# Reading a Nanobody Interface: A DUF3284 Domain from Pasteurella

The target was a DUF3284 domain-containing protein from the bacterium Pasteurella; the sequence used may be only one domain of it. "DUF" marks a domain family of unknown function. The binder was a nanobody, a single antibody domain that meets its target mainly through three loops, CDR1, CDR2 and CDR3. Structures and outcomes alike were computed, with binding judged from modelled complexes and never measured.

Target sequence: MQADYYLSVSPQQLHHFLIQNFCKEMGVQAVTSGQEFTQKIGKKEQQSYRVIVKNCQQYDRFTLEYHTNLGINIVDYHITPQQNGVNVHYSEEYHTDKFLYKTNYWLVGSLWQWFFLRKKRRLFKQIEQYILQEQK

Starting nanobody: QVQLVESGGGLVQAGGTLKLSCAASGSISDFYRMAWYRQAPGKQRELVASITSSGSTNYADSVKGRFTISKDNAENTLYLRMNSLKPEDTAVYYCKADRFSVIMDRDYWGQGTQVTVSS

Predicted structure:
């Protein structure tokens, strides 16, 4: 699934926000392409997932690959300059070899994608507000 | 997994002062932004004040000079000090915390605390 989101901020501001918050989540100071992290989730941190930074190009792109027991999720943020801000091209791909999960994901795809993309739009509006607030 | 609980609401006469608190069950330093919203009966929920992780603040025009947002990272608490209260400030006040995660985006809301300003 994919969508475009327009923000009235600079490419530098948006890319910095994404990277800074990812680094905070991973507990590191900086990140480069090819780095891999293991994080714990669930009750009492009993489950884990791997995160691979597939691409981290300054002011341009941030691509992550998540490995869970259910499959692999690839998330891509592509930042391009616009006249008064940026365009974020968001894309997400899900890959699983588990037949049941592959079939269920397809069956709910369009309605779930629409809801998720609306929620993601609201998130980018909040990020825009945060960045603009920091400029004052 | 993070819970926000508001307190400090109540009935106050116009011109009065209240201090709202929002206690978080986890570290508030993890949120890039926290805010107070309010909703009067029959109206849409509106932003009152916000504070960023760096301490930068923003206020709705209707409350500038009267309200002060602050946070205490050690106590994991967000505050709203409300001075010179007016009847139009009557609403349910909500605490909100914003966290960005590339895996799972989450905002967190409290259940709200009633503020009633009598004329």
């Amino acid at each position: 699934m994919q969508a475009d989101y327009y923000l009235s901020v600079s490419p530098q501001q948006l890319h910095h926000f994404l990277i800074q918050n990812f680094c905070k989540e991973m507990g590191v100071q900086a990140v480069t392409s090819g780095q891999e992290f293991t994080q714990k989730i669930g009750k009492k941190e009993q489950q884990s997932y791997r995160v691979i930074v597939k691409n981290c190009q300054q002011y341009d792109r941030f691509t992550l690959e998540y490995h869970t027991n259910l499959g692999i999720n690839i998330v891509d943020y592509h930042i391009t300059p616009q006249q008064n801000g940026v365009n974020v091209h968001y894309s997400e791909e899900y890959h699983t070899d588990k037949f049941l999960y592959k079939t269920n994901y397809w069956l709910v795809g369009s309605l779930w994608q629409w809801f998720f993309l609306r929620k993601k739009r609201r998130l980018f509006k909040q990020i825009e507000q945060y960045i603009l607030q920091e400029q004052k | 997994q993070v819970q926000l609980v508001e307190s400090g609401g109540g009935l106050v006469q116009a011109g009065g002062t209240l201090k709202l608190s929002c206690a978080a069950s986890g570290s508030i330093s993890d949120f890039y932004r926290m805010a107070w919203y309010r909703q009067a009966p029959g109206k849409q929920r509106e932003l009152v004040a916000s504070i960023t992780s760096s301490g930068s603040t923003n206020y709705a025009d209707s409350v500038k000079g009267r309200f002060t947002i602050s946070k205490d990272n050690a106590e994991n608490t967000l505050y709203l000090r409300m001075n010179s209260l007016k009847p139009e400030d009557t609403a349910v006040y909500y605490c909100k915390a914003d966290r960005f995660s590339v895996i799972m985006d989450r905002d967190y809301w409290g259940q709200g605390t009633q503020v009633t300003v009598s004329s």

Residues are numbered sequentially along each chain as shown.

The site combined two kinds of surface. Helices supplied target Phe17, Leu18, Asn21 and Phe22, with Lys24 and Glu25 close by, and a second helical stretch running from Lys119 to Glu134. Strands supplied a greasier, aromatic patch that included target Phe62, Leu64, Tyr66, Val75 and Tyr77.

In the starting model, CDR3 did most of the greasy work. Binder Phe100 lay against target Phe17, Leu18, Asn21, Leu123 and Ile127, while binder Val102 and Ile103 faced the strands. Binder Ser101 hydrogen-bonded to target Glu25, and binder Asp105 formed a salt bridge with target Lys120. CDR2 lined the polar edge at target Gln133 and Glu134. In CDR1, binder Tyr32 rested on target Phe17 and Tyr130.

## CDR1 against the helices

The first design carried p.Tyr32Leu in CDR1. With this substitution, binding to the target was predicted to be poorer, and the starting nanobody remained the current lead. Tyr32 had contacted target Phe17 and Tyr130; Leu32 touched Gln126, Ile127 and Tyr130 instead. The whole binder shifted, and Ser50 lost its hydrogen bonds to target Gln133, although binder Asp30 gained a salt bridge with Lys24. A likely reason is that leucine, though greasy, lacks the aromatic ring that had met Phe17.

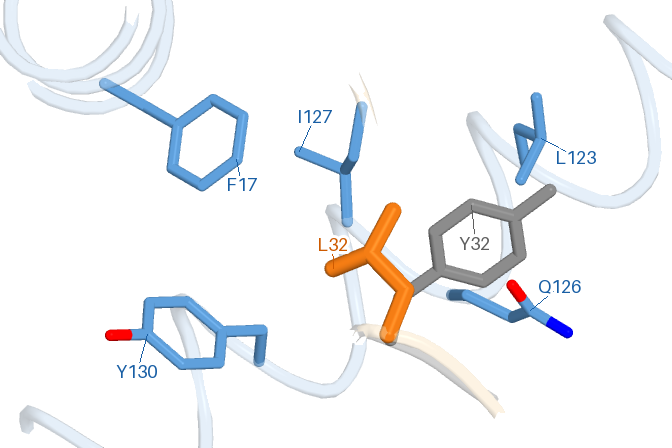
Close-up of p.Tyr32Leu, old side chain gray, new one orange and target residues blue (Phe17, Leu123, Gln126, Ile127, Tyr130), with the old binder laid onto the new pose. Dashes in these pictures mark polar contacts in a single prediction; the discussion ignores those that don't recur across predictions.

## The tip of CDR3

The next design paired p.Phe100Ile with p.Val102Ala, both in CDR3. Its engagement with the target was predicted to be severely impaired, so the current lead stayed. Phe100 had filled the greasy space between the helices, and Val102 had touched target Phe22, Leu64 and Tyr77. The model gave no reliable placement for the pair, so their new contacts cannot be read. Both new side chains are smaller, and the loss of greasy bulk may have mattered, but the two effects cannot be separated.

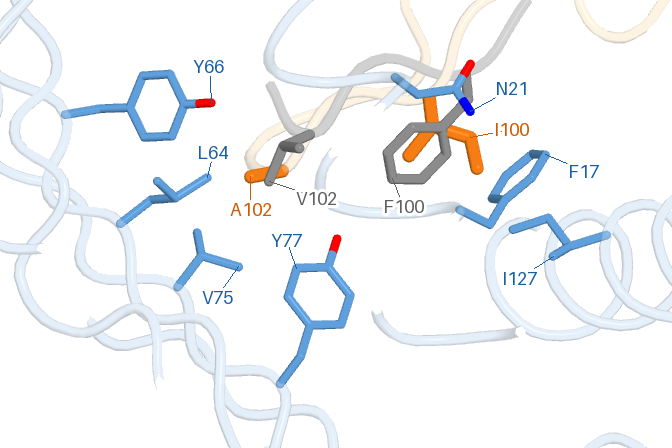
Close-up of p.Phe100Ile and p.Val102Ala, with target Phe17, Asn21, Leu64, Tyr66, Val75, Tyr77 and Ile127 drawn.

A further design changed position 102 alone, with p.Val102Pro. It was predicted to bind the target more avidly than the starting nanobody, and it became the current lead. Pro102 kept the contacts with target Phe22 and Leu64 and exchanged packing against Tyr77 for a backbone hydrogen bond to it. Nearby, binder Ile103 reached target Asn73 and Val75, and binder Lys96 hydrogen-bonded to Gln126. Some contacts were lost, including that of Phe100 with Leu123. Proline is still nonpolar, which probably suited this greasy patch, and the fuller strand contacts may account for the gain.

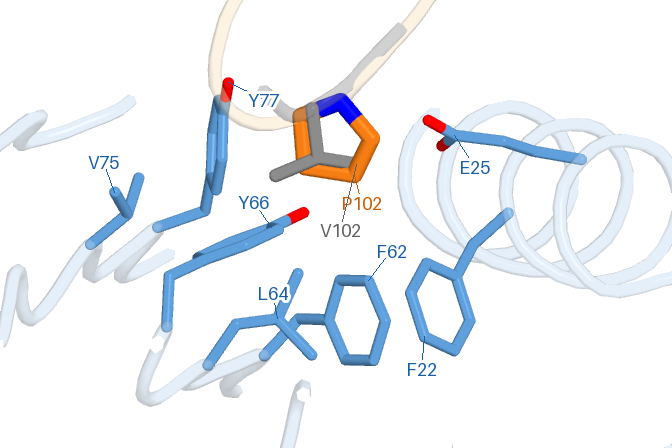
Close-up of p.Val102Pro, with target Phe22, Glu25, Phe62, Leu64, Tyr66, Val75 and Tyr77 drawn.

## CDR1 beside its neighbor Phe100

The substitution p.Ser29Gly, in CDR1, was predicted to be detrimental to binding relative to the current lead, which was kept. Ser29 had only grazed target Lys24. Gly29 made a backbone hydrogen bond to Tyr130, and binder Asp30 gained a salt bridge with Lys24, but the binder had moved. Tyr32 left target Phe17 and Tyr130 for Leu123 and Gln126, and Thr52 lost Tyr130. The new polar contacts perhaps did not repay the lost packing; why so small a change should move the binder is not clear from the contacts.

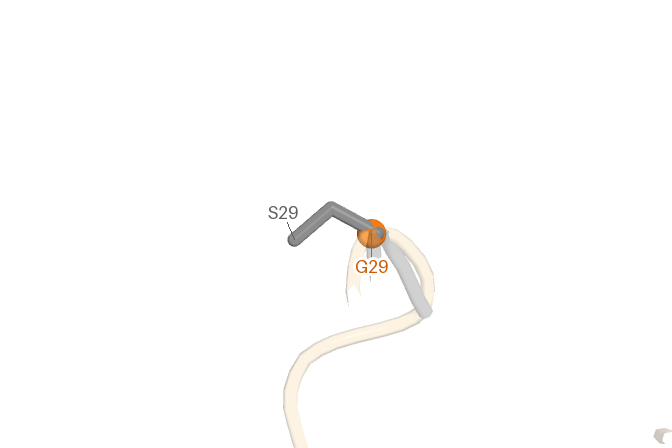
Close-up of p.Ser29Gly, with the old binder laid onto the new pose; no target residue is close enough to be drawn.

Another design joined p.Tyr32Trp in CDR1 to p.Phe100His in CDR3. Binding was predicted to be much poorer, and the current lead was unchanged. Tyr32 had been resting on target Phe17 and Tyr130, and Phe100 on Phe17, Leu18, Asn21, Tyr77 and Ile127. No trustworthy arrangement emerged for either new side chain. Histidine is more polar than phenylalanine and may have suited the greasy pocket badly, but the tryptophan changed at the same time, so neither can be blamed alone.

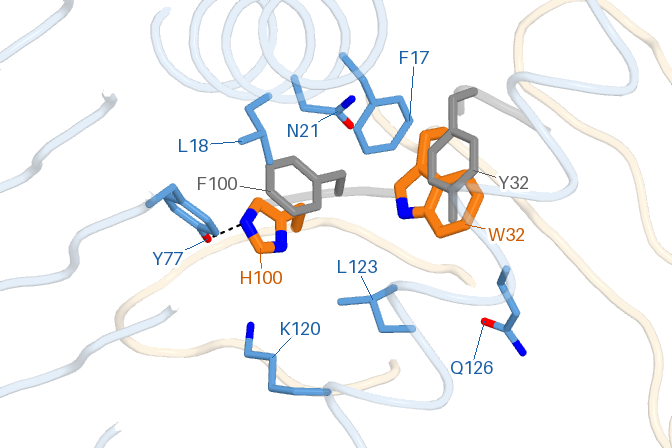
Close-up of p.Tyr32Trp and p.Phe100His, with target Phe17, Leu18, Asn21, Tyr77, Lys120, Leu123 and Gln126 drawn.

## CDR2 and the polar edge

Attention then moved to CDR2, with p.Ser56Gln. The engagement of this design with the target was predicted to be impaired, and the current lead stayed in place. Ser56 had held target Gln133 twice, through its own backbone and through its side chain. Gln56 only brushed Gln129, the binder shifted, and Thr52 lost its packing on Tyr130 and Gln133. Glutamine is also polar, so polarity alone was evidently not enough; its greater length may have been the trouble.

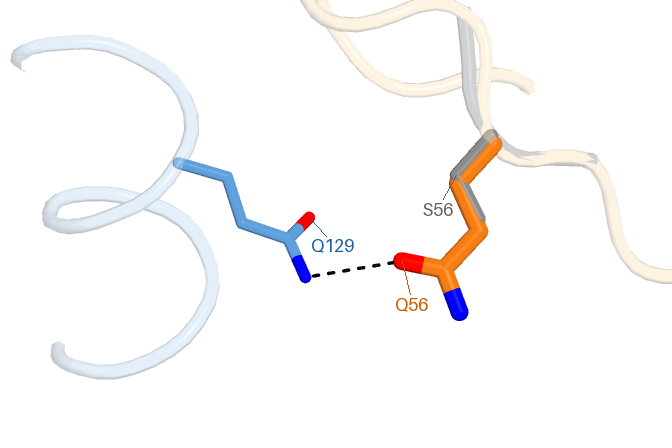
Close-up of p.Ser56Gln, with the old binder laid onto the new pose and target Gln129 drawn.

A CDR2 pair followed: p.Ser50Glu with p.Ser56Asp. The design was predicted to bind less avidly than the current lead and was not carried forward. Ser50 and Ser56 had both hydrogen-bonded to target Gln133. Glu50 found no lasting partner, Asp56 only skimmed Gln129, and the binder shifted, again costing Thr52 its packing on Tyr130 and Gln133. Two added negative charges near the acidic target Glu134 may have been unwelcome, though the pair does not show which substitution did the harm.

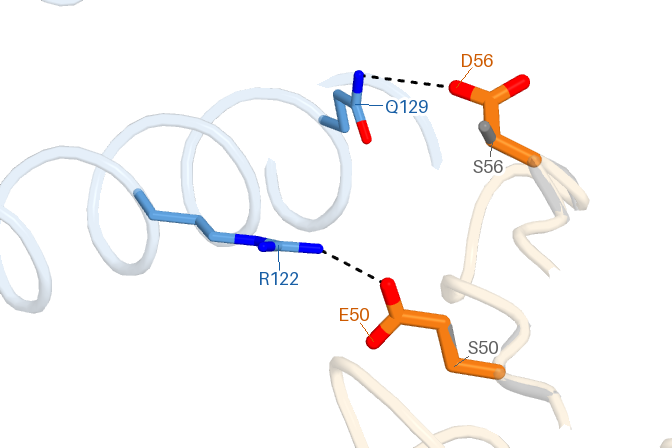
Close-up of p.Ser50Glu and p.Ser56Asp, with the old binder laid onto the new pose and target Arg122 and Gln129 drawn.

Position 56 was also given a large aromatic residue, p.Ser56Tyr. This was likely, by prediction, to be detrimental to binding relative to the current lead, which remained. Tyr56 did find partners, lying against target Gln133, Glu134 and Lys136. In exchange, both of Ser56's hydrogen bonds to Gln133 disappeared, and Thr52 lost its packing on Glu134. An aromatic ring among polar and charged neighbors was perhaps a poor trade for those hydrogen bonds.

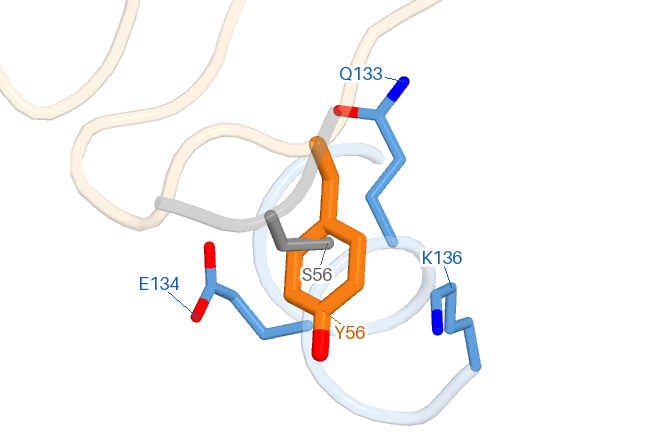
Close-up of p.Ser56Tyr, with target Gln133, Glu134 and Lys136 drawn.

## CDR3 from tip to base

Back at the CDR3 tip, one design carried p.Ile103Val. Binding was predicted to be poorer, so the current lead stood. Ile103 had touched target Tyr66, Asn73 and Val75; Val103 kept only Tyr66. Phe100 regained contact with target Leu123, but that did not rescue the prediction. Valine is just as nonpolar but smaller, so the likeliest reason is lost reach across the strands.

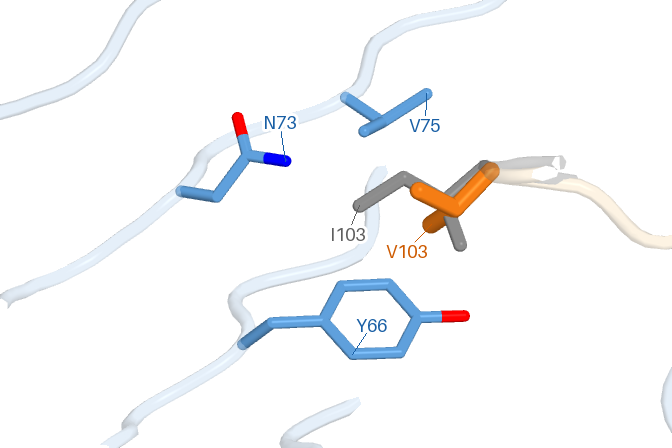
Close-up of p.Ile103Val, with target Tyr66, Asn73 and Val75 drawn.

At the base of the same loop came p.Asp107Asn. Engagement with the target was predicted to be impaired, and the current lead did not change. Asp107 had made only marginal contact with target Gln126, and Asn107 made equally marginal contact with Lys119. Farther away, Thr52 lost Gln133 and Glu134, and Ser56 lost its backbone hydrogen bond. Removing a negative charge near the basic residues Lys119, Lys120 and Arg122 may have contributed, though the local contacts show little.

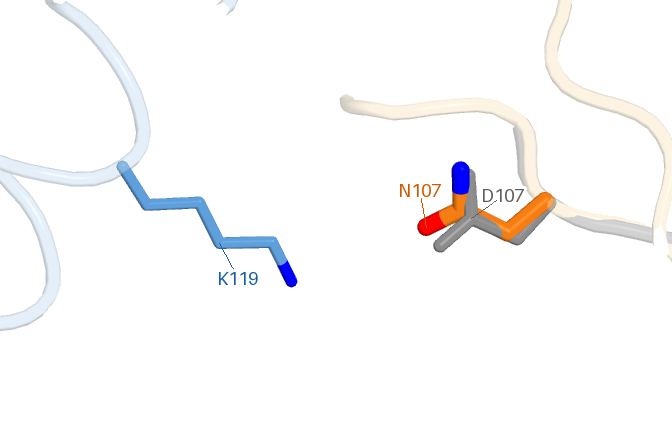
Close-up of p.Asp107Asn, with the old binder laid onto the new pose and target Lys119 drawn.

## Pairs that span the loops

One design combined p.Tyr32Arg in CDR1 with p.Ser56Asn in CDR2. It was predicted to bind far less avidly than the current lead, which was retained. The substitutions replaced Tyr32's packing on target Phe17 and Tyr130 and Ser56's hydrogen bonds to Gln133, but the modelled complex was too uncertain to show what took their place. A positive charge where an aromatic ring had met Phe17 is a plausible problem, but the share due to Asn56 is unknown.

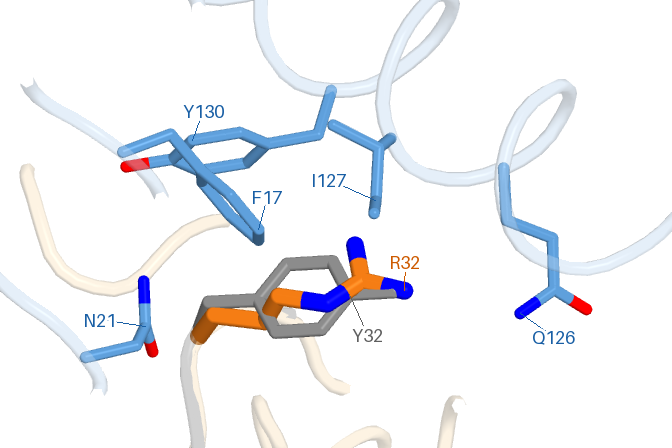
Close-up of p.Tyr32Arg, the variant laid onto the earlier design's pose, with target Phe17, Asn21, Gln126, Ile127 and Tyr130 drawn.

Another combined p.Ser54Arg in CDR2 with p.Phe100Met in CDR3. The pair was predicted to be strongly detrimental to binding, and the current lead was kept. Ser54 had hydrogen-bonded to target Glu134, where an arginine might have been expected to find an opposite charge. Phe100 had filled the pocket around Phe17 and Ile127. The modelled pose was again unreliable. Methionine is greasy but not aromatic, which may have counted against it; the effect of Arg54 cannot be separated.

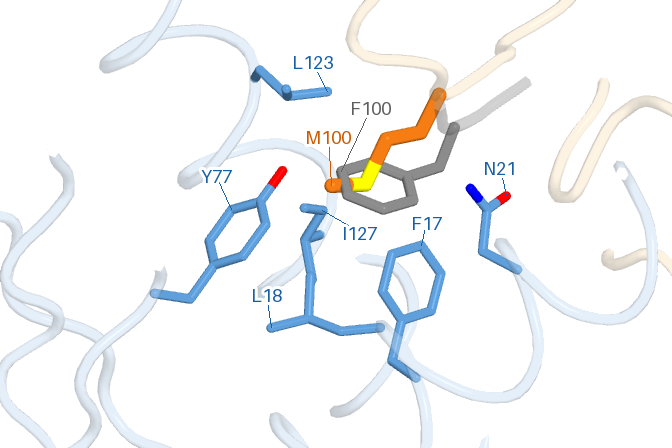
Close-up of p.Phe100Met, with target Phe17, Leu18, Asn21, Tyr77, Leu123 and Ile127 drawn.

## CDR1 and the basic helix

Two neighboring CDR1 positions changed together in p.Asp30Glu with p.Arg33Thr. Binding was predicted to be better, and this design became the current lead. The direct contacts were faint before and after: Glu30 came near target Lys24, while position 33 exchanged a light touch on Gln129 and Gln133 for one on Tyr130. Tyr32 added packing on Ile127, but Lys96 now sat near the like-charged Arg122. These contacts do not clearly explain the gain, nor do they show which substitution brought it.

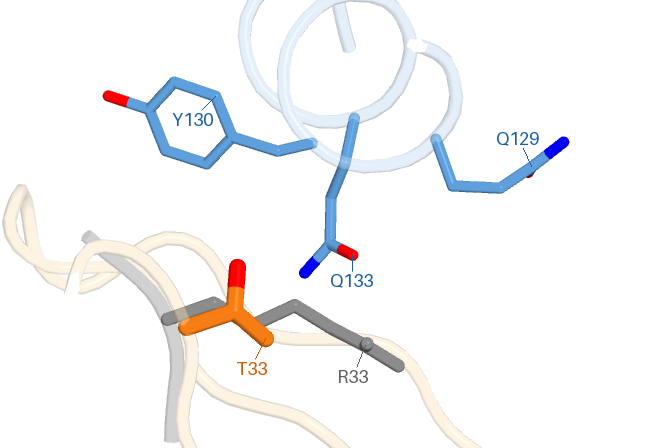
Close-up of p.Arg33Thr, with target Gln129, Tyr130 and Gln133 drawn.

## The charged flank of CDR3

The design with p.Ser101Arg, in CDR3, was predicted to show enhanced engagement with the target, and it replaced the current lead. Ser101 had hydrogen-bonded to target Glu25. Arg101 packed against that same residue and formed a salt bridge with it. The simplest inference is charge: a positive side chain suits an acidic partner better than a small neutral one.

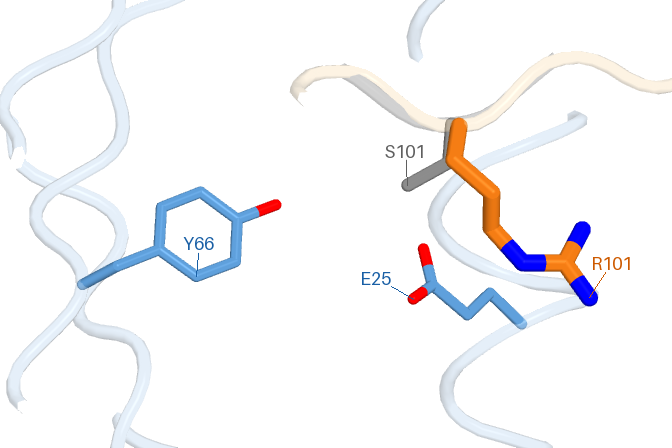
Close-up of p.Ser101Arg, with target Glu25 and Tyr66 drawn.

Position 107 was revisited with p.Asp107Glu. The design was predicted to bind less avidly than the current lead, which stayed. By this stage Asp107 formed a salt bridge with target Arg122, and Glu107 preserved it. What disappeared was the hydrogen bond between binder Lys96 and target Gln126. Because the charge was unchanged, the longer side chain may have disturbed its surroundings.

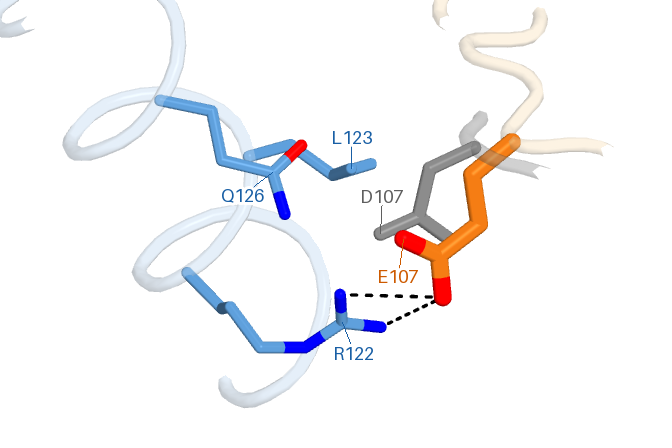
Close-up of p.Asp107Glu, with target Arg122, Leu123 and Gln126 drawn.

## The edge of CDR1

The last design carried p.Ser29His. It was predicted to be highly detrimental to binding relative to the current lead, which was therefore kept. Ser29 had made only slight contact with target Lys24, and no dependable pose was found for His29. Histidine's bulk may not have been tolerated here, but the contacts offer no firm explanation.

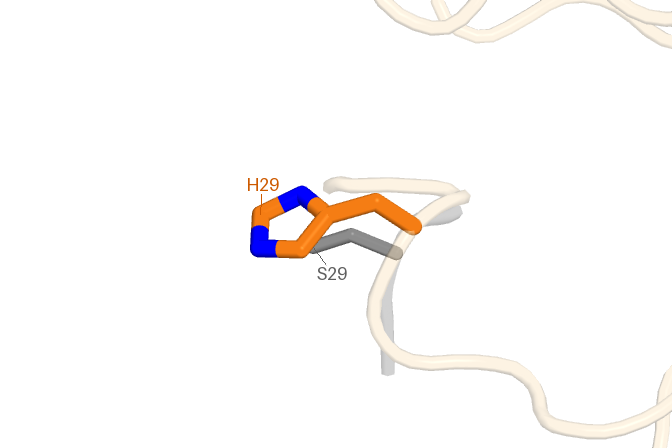
Close-up of p.Ser29His, the variant laid onto the earlier design's pose; no target residue is close enough to be drawn.

## The finished interface

The overall best was the design carrying p.Val102Pro, p.Asp30Glu, p.Arg33Thr and p.Ser101Arg. It was predicted to bind far better than the starting nanobody, with moderate confidence in its modelled interface.

Final nanobody: QVQLVESGGGLVQAGGTLKLSCAASGSISEFYTMAWYRQAPGKQRELVASITSSGSTNYADSVKGRFTISKDNAENTLYLRMNSLKPEDTAVYYCKADRFRPIMDRDYWGQGTQVTVSS

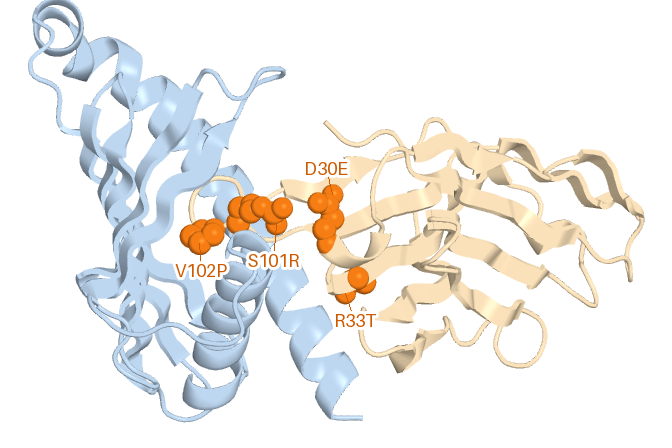
The whole final complex, target pale blue and binder pale orange, with the side chains that differ from the start shown as orange spheres.

## What this target wants from a binder

The predictions favored a greasy CDR3 tip. Phe100 should probably stay: isoleucine, histidine and methionine all accompanied steep predicted losses, though each arrived with a second substitution. Proline was favored at 102, and isoleucine over the shorter valine at 103.

Around that core, charge should match the target. Arginine at 101 suited acidic Glu25. Aspartate at 107 was preferred to both asparagine and glutamate near the basic helix, so length seemed to matter as well as charge. Asp105, which was never varied, paired with Lys120.

In CDR1, the predictions favored tyrosine at 32. Leucine alone was worse, while tryptophan and arginine were tested only in pairs. Serine at 29 was preferred to both glycine and histidine. Glutamate at 30 and threonine at 33 helped as a pair, with the credit unassigned.

In CDR2, small, polar Ser56 was the favored partner for Gln133. Glutamine and tyrosine were each worse alone, and aspartate and asparagine fared badly in pairs. Ser50 and Ser54 also served this polar edge, but their replacements were never tested singly. The main things to avoid, on these predictions, are trimming the greasy tip and crowding the edge at Gln133.